The target was a flavoprotein from Bacillales.

Target sequence: MSQTFRQFLDSYLEIWRTCSFEEMKALISKDYQAREVTQNGIVDYGYGESLEGWAQGFNFVKSKEAKWDVREIGIVPLGRDECMAILSATILLEGQSPLPANLFFETFRFKNNGWKHVRSYTETGVPVEQLNGLSINRNTVMTE

Starting binder: GYAEAIQEIIDEAKENRSLVPDWFIKILEAVRAYVPEDPELREQIVELFRSPLQVVIRRGRARQRNAGKPTNEWSFTEGFKNL

Predicted starting complex, target first:
């Protein structure tokens, strides 16, 4: 199970896009710590709330036959055993404009059996147009 | 240079400590301390933090202007009921 972070992150994004709850759950560390900043305030939360959030989001997307639009902004190596992925995500509902996006700063740590999600900082309600300049390769036009 | 650019990012994050978690600032300090050998990677890392932090700050200001207004935001802690 020795994965590079690149291989892990590609798999992580596919797990997210396919709403694969049990696989996503397996990637979350028990000592997970997160902050989410919303219009209603700041919530610091842990492992249990993370599972509830993923379950609700995946169920919502499946029940509405919607799609996750998850985009990688970039990867920042943090040392031998940690990496940060900067991501954005929105939900595409048929017949509607994309919802506001969330901007994620997600930290992963390499542990005994592979990469685990250990920290997240999330800003919500981001207008999607503010993300247009935040592609993973600012000099690449692959997505334009 | 690199250290100065990351320090500017750190300073801006500290001005917004009510939003930005302390562990994120500690990550920025570690990033400042470890200078990549590849000059292109240095520039990329600076841009990867600078631009998203500007979005964070803009969101904070927008939330203050829009307090109490309806929203179609989704979030893990507030859920999906507004959609």
């Amino acid at each position: 199970m020795s994965q590079t972070f690149r291989q892990f992150l590609d798999s992580y994004l596919e797990i997210w896009r396919t709403c694969s709850f049990e696989e996503m759950k397996a990637l979350i560390s028990k000592d997970y710590q997160a902050r989410e900043v919303t219009q209603n305030g700041i919530v610091d939360y842990g492992y249990g709330e993370s599972l509830e959030g993923w379950a609700q989001g995946f169920n919502f997307v499946k029940s509405k036959e919607a799609k996750w639009d998850v985009r990688e902004i970039g990867i920042v190596p943090l040392g031998r055993d940690e990496c940060m992925a900067i991501l954005s995500a929105t939900i595409l509902l048929e017949g509607q404009s994309p919802l506001p996006a969330n901007l994620f700063f997600e930290t992963f740590r390499f542990k005994n059996n592979g990469w685990k999600h250990v920290r997240s900082y999330t800003e919500t309600g981001v207008p999607v147009e503010q993300l247009n300049g935040l592609s993973i390769n600012r000099n690449t036009v692959m997505t334009e | 240079g690199y250290a100065e650019a990351i320090q500017e990012i750190i300073d801006e994050a500290k001005e917004n400590r009510s939003l930005v978690p302390d562990w994120f600032i500690k990550i920025l300090e570690a990033v400042r301390a470890y200078v990549p050998e590849d000059p292109e990677l240095r520039e990329q890392i600076v841009e990867l933090f600078r631009s998203p932090l500007q979005v964070v700050i803009r969101r904070g200001r927008a939330r203050q202007r829009n307090a109490g207004k309806p929203t179609n935001e989704w979030s893990f802690t507030e859920g999906f009921k507004n959609l």

All structures and binding outcomes described here were predicted by computer, and none was measured.

## Step 1

Ser75Thr and Phe80Trp altered the binder's C-terminal loop. Ser75 had hydrogen-bonded to target Glu36, and Phe80 had rested against target Gln56, Gly57, Phe60 and Ile91. Predicted affinity fell sharply, so the starting design remained the reference, the best design so far. Trp80 kept the same partners, whereas Thr75 gave up the hydrogen bond and lay against target Thr124 and Thr38. That lost bond may have mattered, though the bulkier tryptophan could also have contributed.

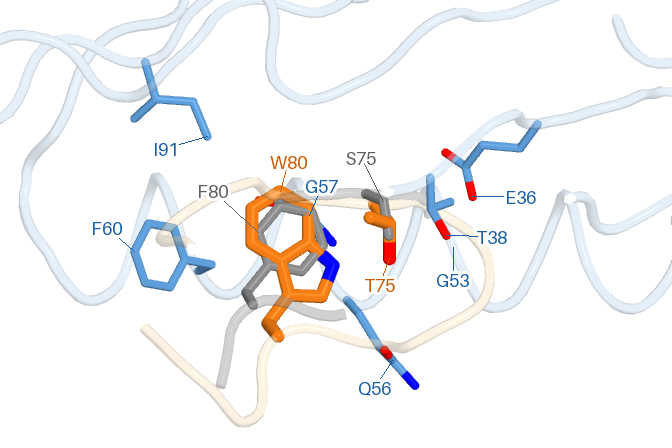
Phe80Trp and Ser75Thr near target Glu36, Thr38 and Phe60, with old side chains gray, new ones orange and target residues blue. In every panel, a dashed line is a polar contact in that particular model; the text counts only contacts that most of the models share.

## Step 2

Val20Glu changed a loop residue touching target Tyr121. Arg63His replaced a helix 3 arginine that had formed a salt bridge with target Glu123 and hydrogen bonds to the target backbone at Val37 and Thr124. The pair was expected to enhance affinity and was carried forward. Glu20 had no stable partner and His63 touched only target Pro127, while binder Ile27 and Val31 gained contacts with target Tyr121 and Val76, respectively. These contacts did not readily explain the gain.

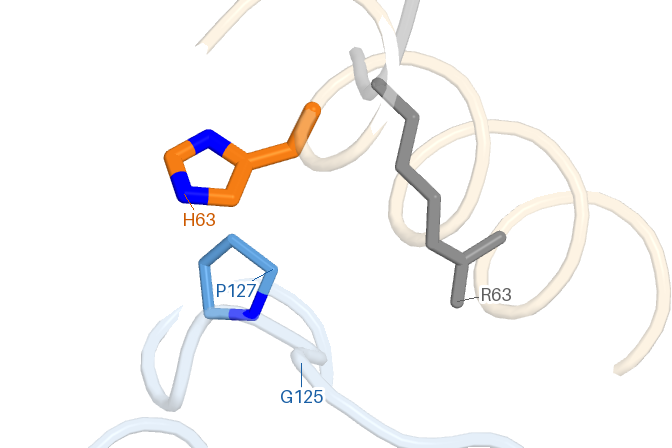
Arg63His near target Gly125 and Pro127, with the old binder overlaid on the new pose.

## Step 3

Pro52Leu replaced a helix 3 proline that only grazed target Leu134, and Phe80Ser removed the ring lying against target Gln56, Gly57, Phe60 and Ile91. Predicted affinity rose, and this variant became the reference. Leu52 reached target Ile86, Leu103 and Phe105, while Ser80 hydrogen-bonded to target Gln56 and still touched Phe60. Leucine probably suited both the nonpolar strand surface and its own helix better than proline, but neither swap was tested alone.

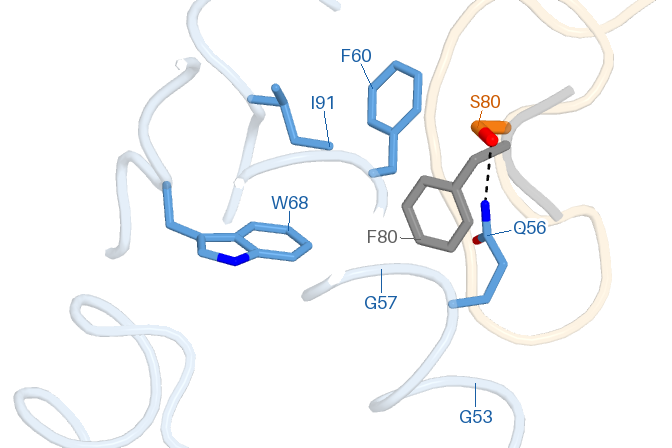
Phe80Ser beside target Gln56, Gly57, Phe60 and Ile91.

## Step 4

Two loop aromatics were exchanged in Tyr34Trp and Phe76Leu. Tyr34 had covered target Pro77, Leu78 and Gly79, and Phe76 had contacted target Tyr45, Gly53, Trp54 and Phe104. Predicted affinity hardly moved, and the reference stood. Trp34 added target Arg80, while Leu76 traded target Phe104 for Ser50. Each replacement apparently preserved enough nonpolar contact.

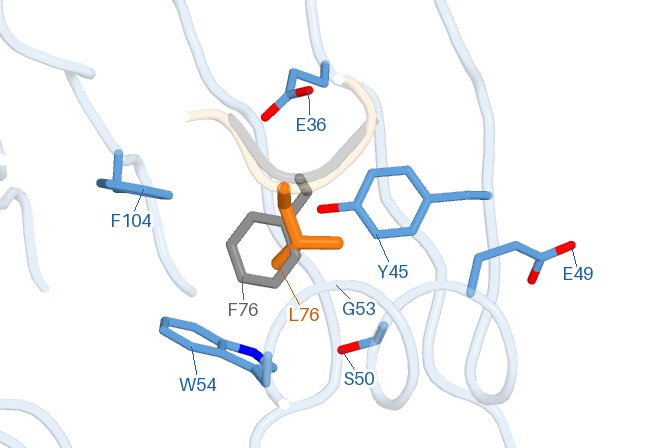
Phe76Leu among target Tyr45, Ser50, Trp54 and Phe104.

## Step 5

Val55Met lengthened a helix 3 side chain touching target Val126, and Ser75Thr again replaced the serine bonded to target Glu36. Together they were expected to reduce affinity and were dropped. The binder shifted, Met55 met target Leu103, and binder Leu52 lost target Ile86 and Leu103. As in step 1, Thr75 lacked the Glu36 bond, suggesting that its extra methyl group hindered placement of the hydroxyl.

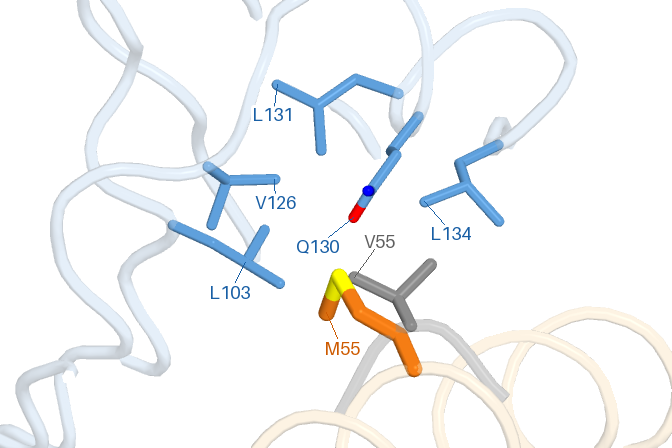
Val55Met near target Leu103 and Val126.

## Step 6

His63Arg was paired with Thr77Leu. His63 had lain against target Thr38 and Gln39, and Thr77, in the C-terminal loop, had bonded to target Glu36 through both side chain and backbone. With predicted affinity about level, neither swap was kept. Arg63 recovered its salt bridge to target Glu123, while Leu77 stayed on target Val43 and Tyr45 but lost both Glu36 bonds. A gain may have offset a loss, or both effects may have been small.

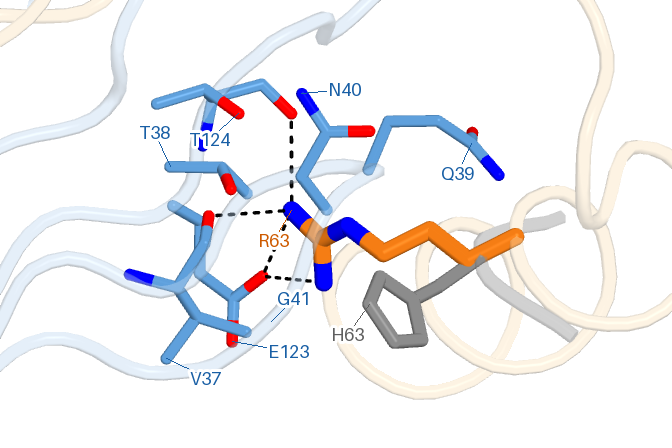
His63Arg with target Val37, Gln39, Glu123 and Thr124.

## Step 7

Lys26Glu reversed the charge of a helix 2 residue with no lasting target contact, and Thr77Phe removed the hydroxyl bonded to target Glu36. Predicted affinity was essentially unchanged, leaving the reference in place. Glu26 formed a salt bridge with target Arg119, and Phe77 touched target Val43 and kept the backbone bond to Glu36. The new charge pair possibly made up for the missing hydroxyl, although surface salt bridges often contribute little.

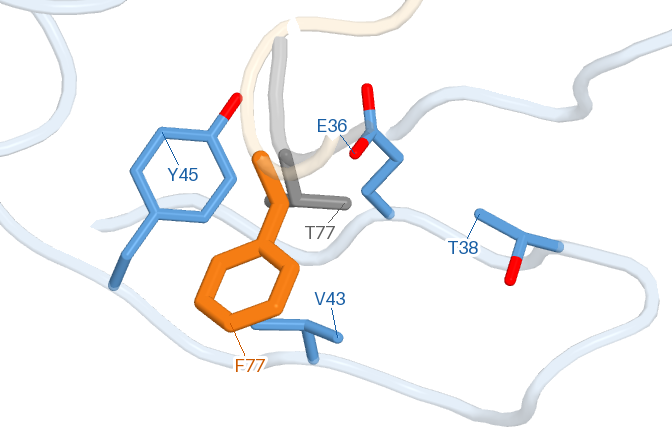
Thr77Phe beside target Glu36, Val43 and Tyr45.

## Step 8

Ile27Arg and Phe76Ile changed two nonpolar contacts. Ile27, in helix 2, had sat on target Met84, Phe105 and Tyr121, and Phe76 on target Tyr45, Gly53, Trp54 and Phe104. A large fall in predicted affinity ruled the pair out. Arg27 lay close to the like charge of target Arg119, and Ile76 no longer reached Phe104. Since leucine had lost that same contact without evident cost in step 4, the positive charge on a nonpolar patch seemed the likelier cause.

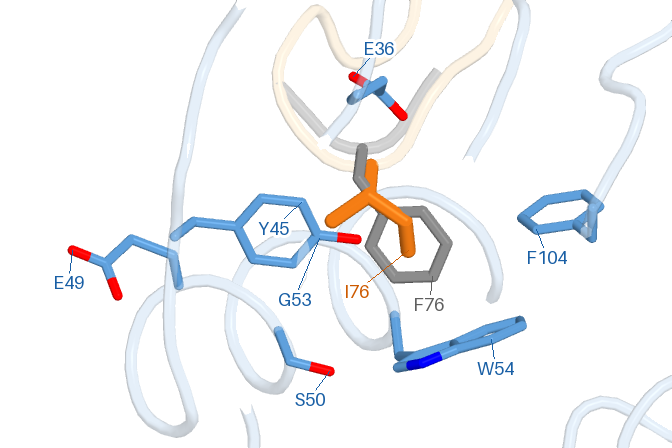
Phe76Ile among target Tyr45, Gly53, Trp54 and Phe104.

## Step 9

Glu20Val restored valine at a loop position with no stable partner. Trp23Glu replaced a helix 2 tryptophan spanning target Gln33, Ala34, Arg35 and Tyr121. Predicted affinity rose, and both swaps entered the reference. Val20 made no lasting contact and Glu23 touched only Tyr121, but binder Pro21 reached target Val37, and binder His63 and Gly68 bonded to target Glu123 and Asn40, respectively. Removing the bulky ring may have let these other residues settle closer, though its effect was not isolated.

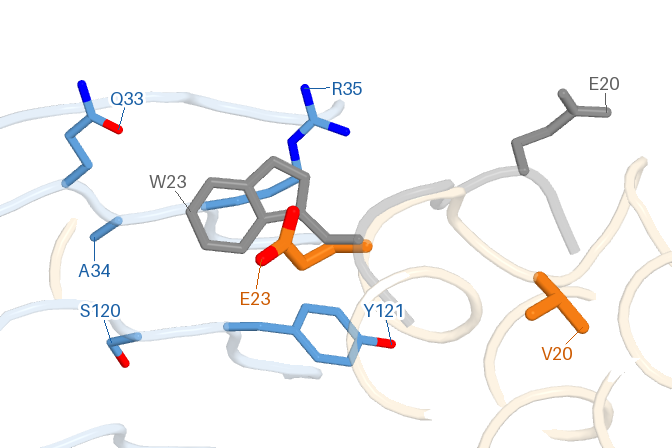
Trp23Glu and Glu20Val with target Gln33, Arg35 and Tyr121.

## Step 10

Glu73Thr and Glu78Asn removed two charges from the C-terminal loop. Glu73 had touched target Pro100 and bonded to the backbone of target Gly125, whereas Glu78 had only brushed the target. The pair was expected to leave affinity much the same and was not adopted. Thr73 bonded to the Pro100 backbone instead, and Asn78 found no steady partner. Neither charge appeared essential.

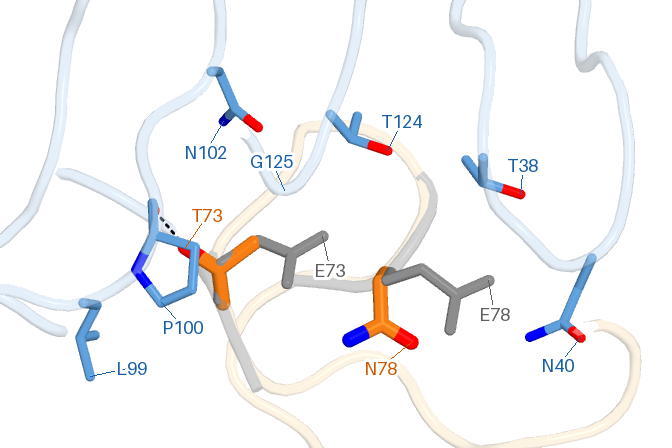
Glu73Thr and Glu78Asn with target Asn40, Pro100 and Gly125.

## Step 11

Ile45Phe enlarged a helix 3 residue touching target Val76, and Phe76Lys replaced the binder ring lying against target Tyr45, Trp54 and Phe104. Predicted affinity fell, and the reference was retained. Phe45 added target Ile136, while binder Pro36 and Leu41 lost target Pro77. Lys76 hydrogen-bonded to target Tyr32 but lost Phe104. Placing a charge among aromatic rings was plausibly costly, as was crowding by Phe45.

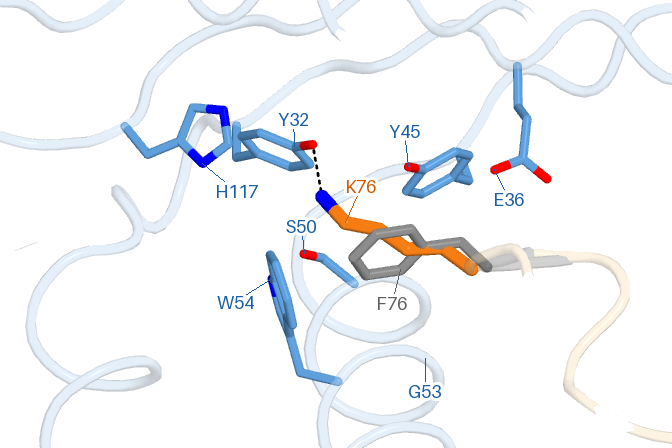
Phe76Lys near target Tyr32, Tyr45 and Trp54.

## Step 12

Ile45Val and Leu48Phe lay a turn apart in helix 3, where Ile45 had touched target Val76 and Leu48 had contacted target Ile73 and Ile136. This combination was expected to reduce affinity greatly and was discarded. Val45 lost Val76, and Phe48 spread onto target Ile86, Leu134 and Ser135, while binder Leu52 lost its own contact with Ile86. The larger ring may have displaced its neighbor, and the shorter valine may have left a gap.

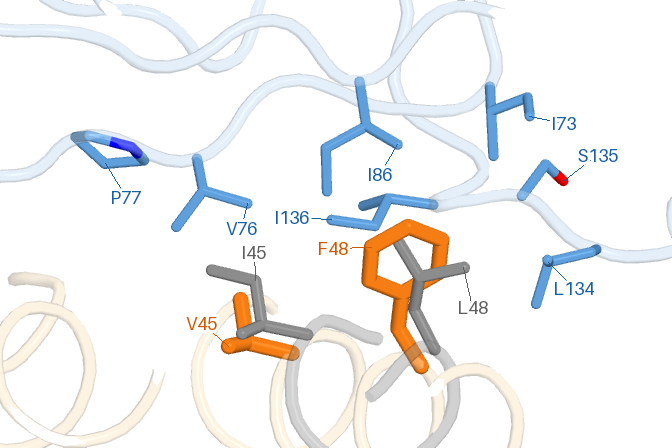
Leu48Phe and Ile45Val with target Ile73, Val76, Ile86 and Ile136.

## Step 13

Glu40Asp and His63Arg both lay in helix 3. Glu40 had scarcely reached target Thr140, and His63 had bonded to target Glu123 and the Gln39 backbone. No appreciable change in predicted affinity followed, so the reference stayed. Asp40 had no stable contact. Arg63 regained the Glu123 salt bridge, but binder Gly68 and Lys69 lost their bonds to target Asn40 and Gln39. Together with step 6, this suggested that histidine and arginine served about equally well.

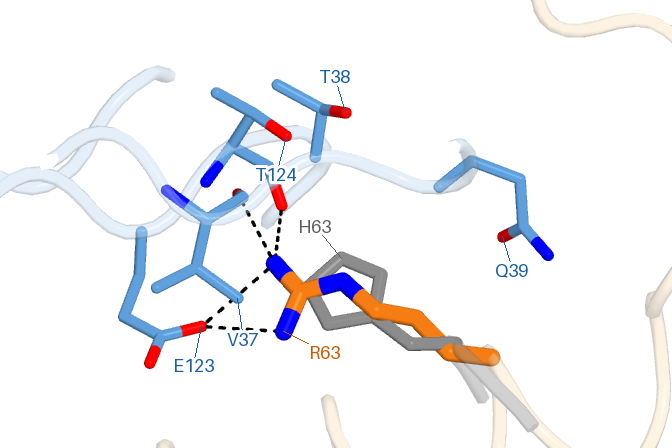
His63Arg beside target Val37, Thr38, Gln39 and Glu123.

## Step 14

Pro70Gly and Thr77Val altered the C-terminal loop, where the Pro70 backbone had bonded to target Gln39 and the Thr77 hydroxyl to target Glu36. Predicted affinity fell, and both were set aside. Gly70 only skimmed Gln39, and Val77 kept threonine's packing and backbone bond but lacked its side-chain bond. Because variants without that hydroxyl had held level in steps 6 and 7, added flexibility from glycine was a plausible contributor.

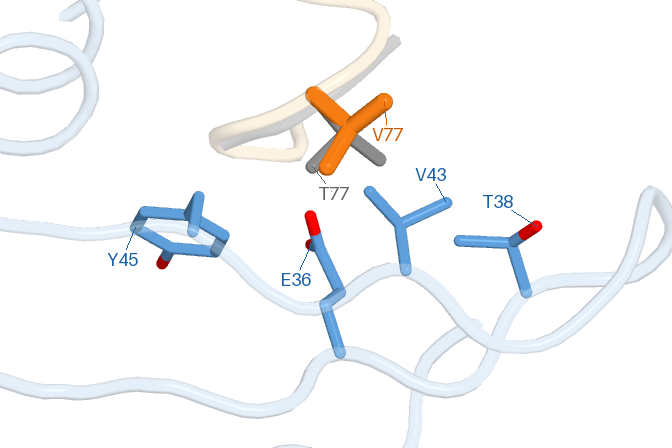
Thr77Val against target Glu36, Val43 and Tyr45.

## Step 15

Ile27Trp enlarged the residue on target Met84, Phe105 and Tyr121, and Arg59Tyr replaced a helix 3 arginine bonded to the target backbone at Thr124 and Gly125. Predicted affinity fell steeply, and the reference was kept. Trp27 retained its partners and added target Arg119. Tyr59 lost both backbone bonds and turned toward target Pro127 and Gln130. Tyrosine probably could not replace arginine's several hydrogen-bond donors, although the bulk of Trp27 may also have hurt.

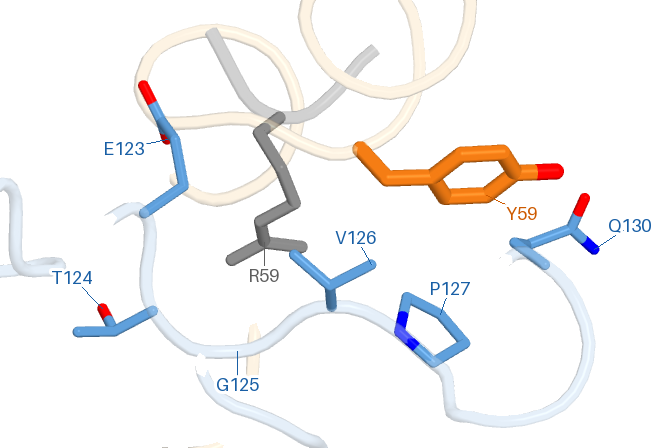
Arg59Tyr with target Thr124, Gly125, Pro127 and Gln130.

## Step 16

Ile27Leu was combined with Tyr34Phe. Ile27 had contacted target Met84, Phe105 and Tyr121, and Tyr34 had lain along target Pro77, Leu78 and Gly79. Affinity was expected to stay about the same, and neither swap was retained. Leu27 lost only Met84 and Phe34 kept all its partners, suggesting that the tyrosine hydroxyl was dispensable.

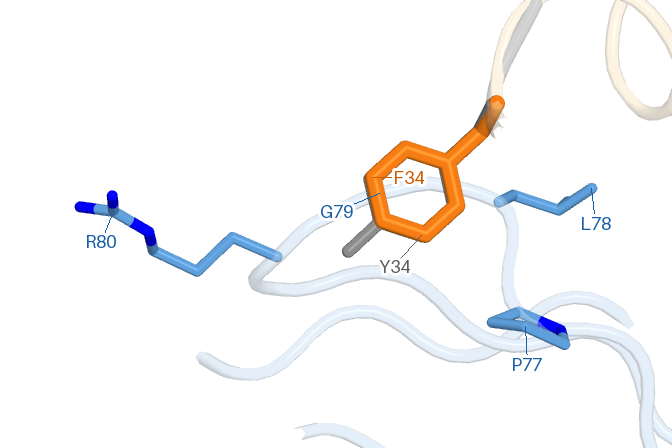
Tyr34Phe alongside target Pro77, Leu78 and Gly79.

## Step 17

Pro21Leu changed a loop residue touching target Val37 and Tyr121, and Arg58Glu reversed a helix 3 charge lying against target Gln130. Predicted affinity held roughly steady, and the reference was unchanged. Leu21 lost its contacts and Glu58 only grazed Gln130, but binder Asp22 formed a salt bridge with target Arg35. The lost contacts were presumably minor or compensated.

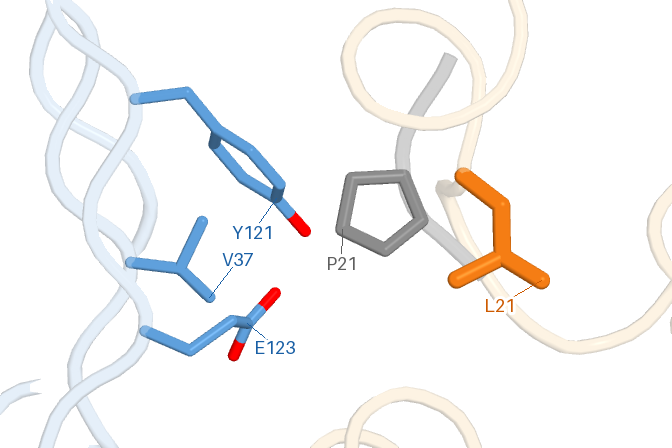
Pro21Leu near target Val37 and Tyr121.

## Final design and target preferences

The best design came from step 9 and had a far higher predicted affinity than the start, with a confidently modelled interface. It differed by Trp23Glu, Pro52Leu, Arg63His and Phe80Ser.

Final binder: GYAEAIQEIIDEAKENRSLVPDEFIKILEAVRAYVPEDPELREQIVELFRSLLQVVIRRGRAHQRNAGKPTNEWSFTEGSKNL

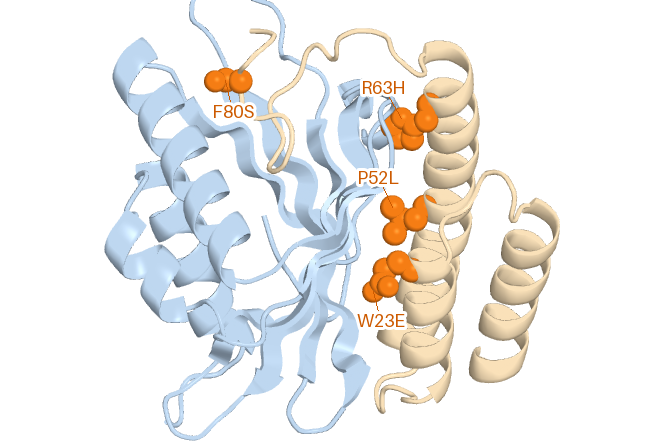
The final complex, with the target pale blue, the binder pale orange and side chains that differ from the start as orange spheres.

Because swaps came in pairs, preferences at single positions remained inferences. The predictions favored medium-sized nonpolar side chains on the target's strands: binder Ile27 or leucine against target Phe105 and Tyr121, Ile45 on target Val76, Leu48 on target Ile73, and Leu52 across target Ile86, Leu103 and Phe105. They accepted any of the aromatic rings tried at binder position 34, and phenylalanine or leucine at 76.

Among the binder's polar residues, the predictions favored Arg59 bonded to the target backbone and Ser75 bonded to target Glu36, supported by the more tolerant position 77. Histidine or arginine suited position 63 near target Glu123, and smaller polar residues in place of rings at 23 and 80 accompanied gains. The predictions disfavored variants with a positive charge at binder position 27 or 76, larger rings at 27, 45 or 48, tyrosine at 59, glycine at 70 or threonine at 75.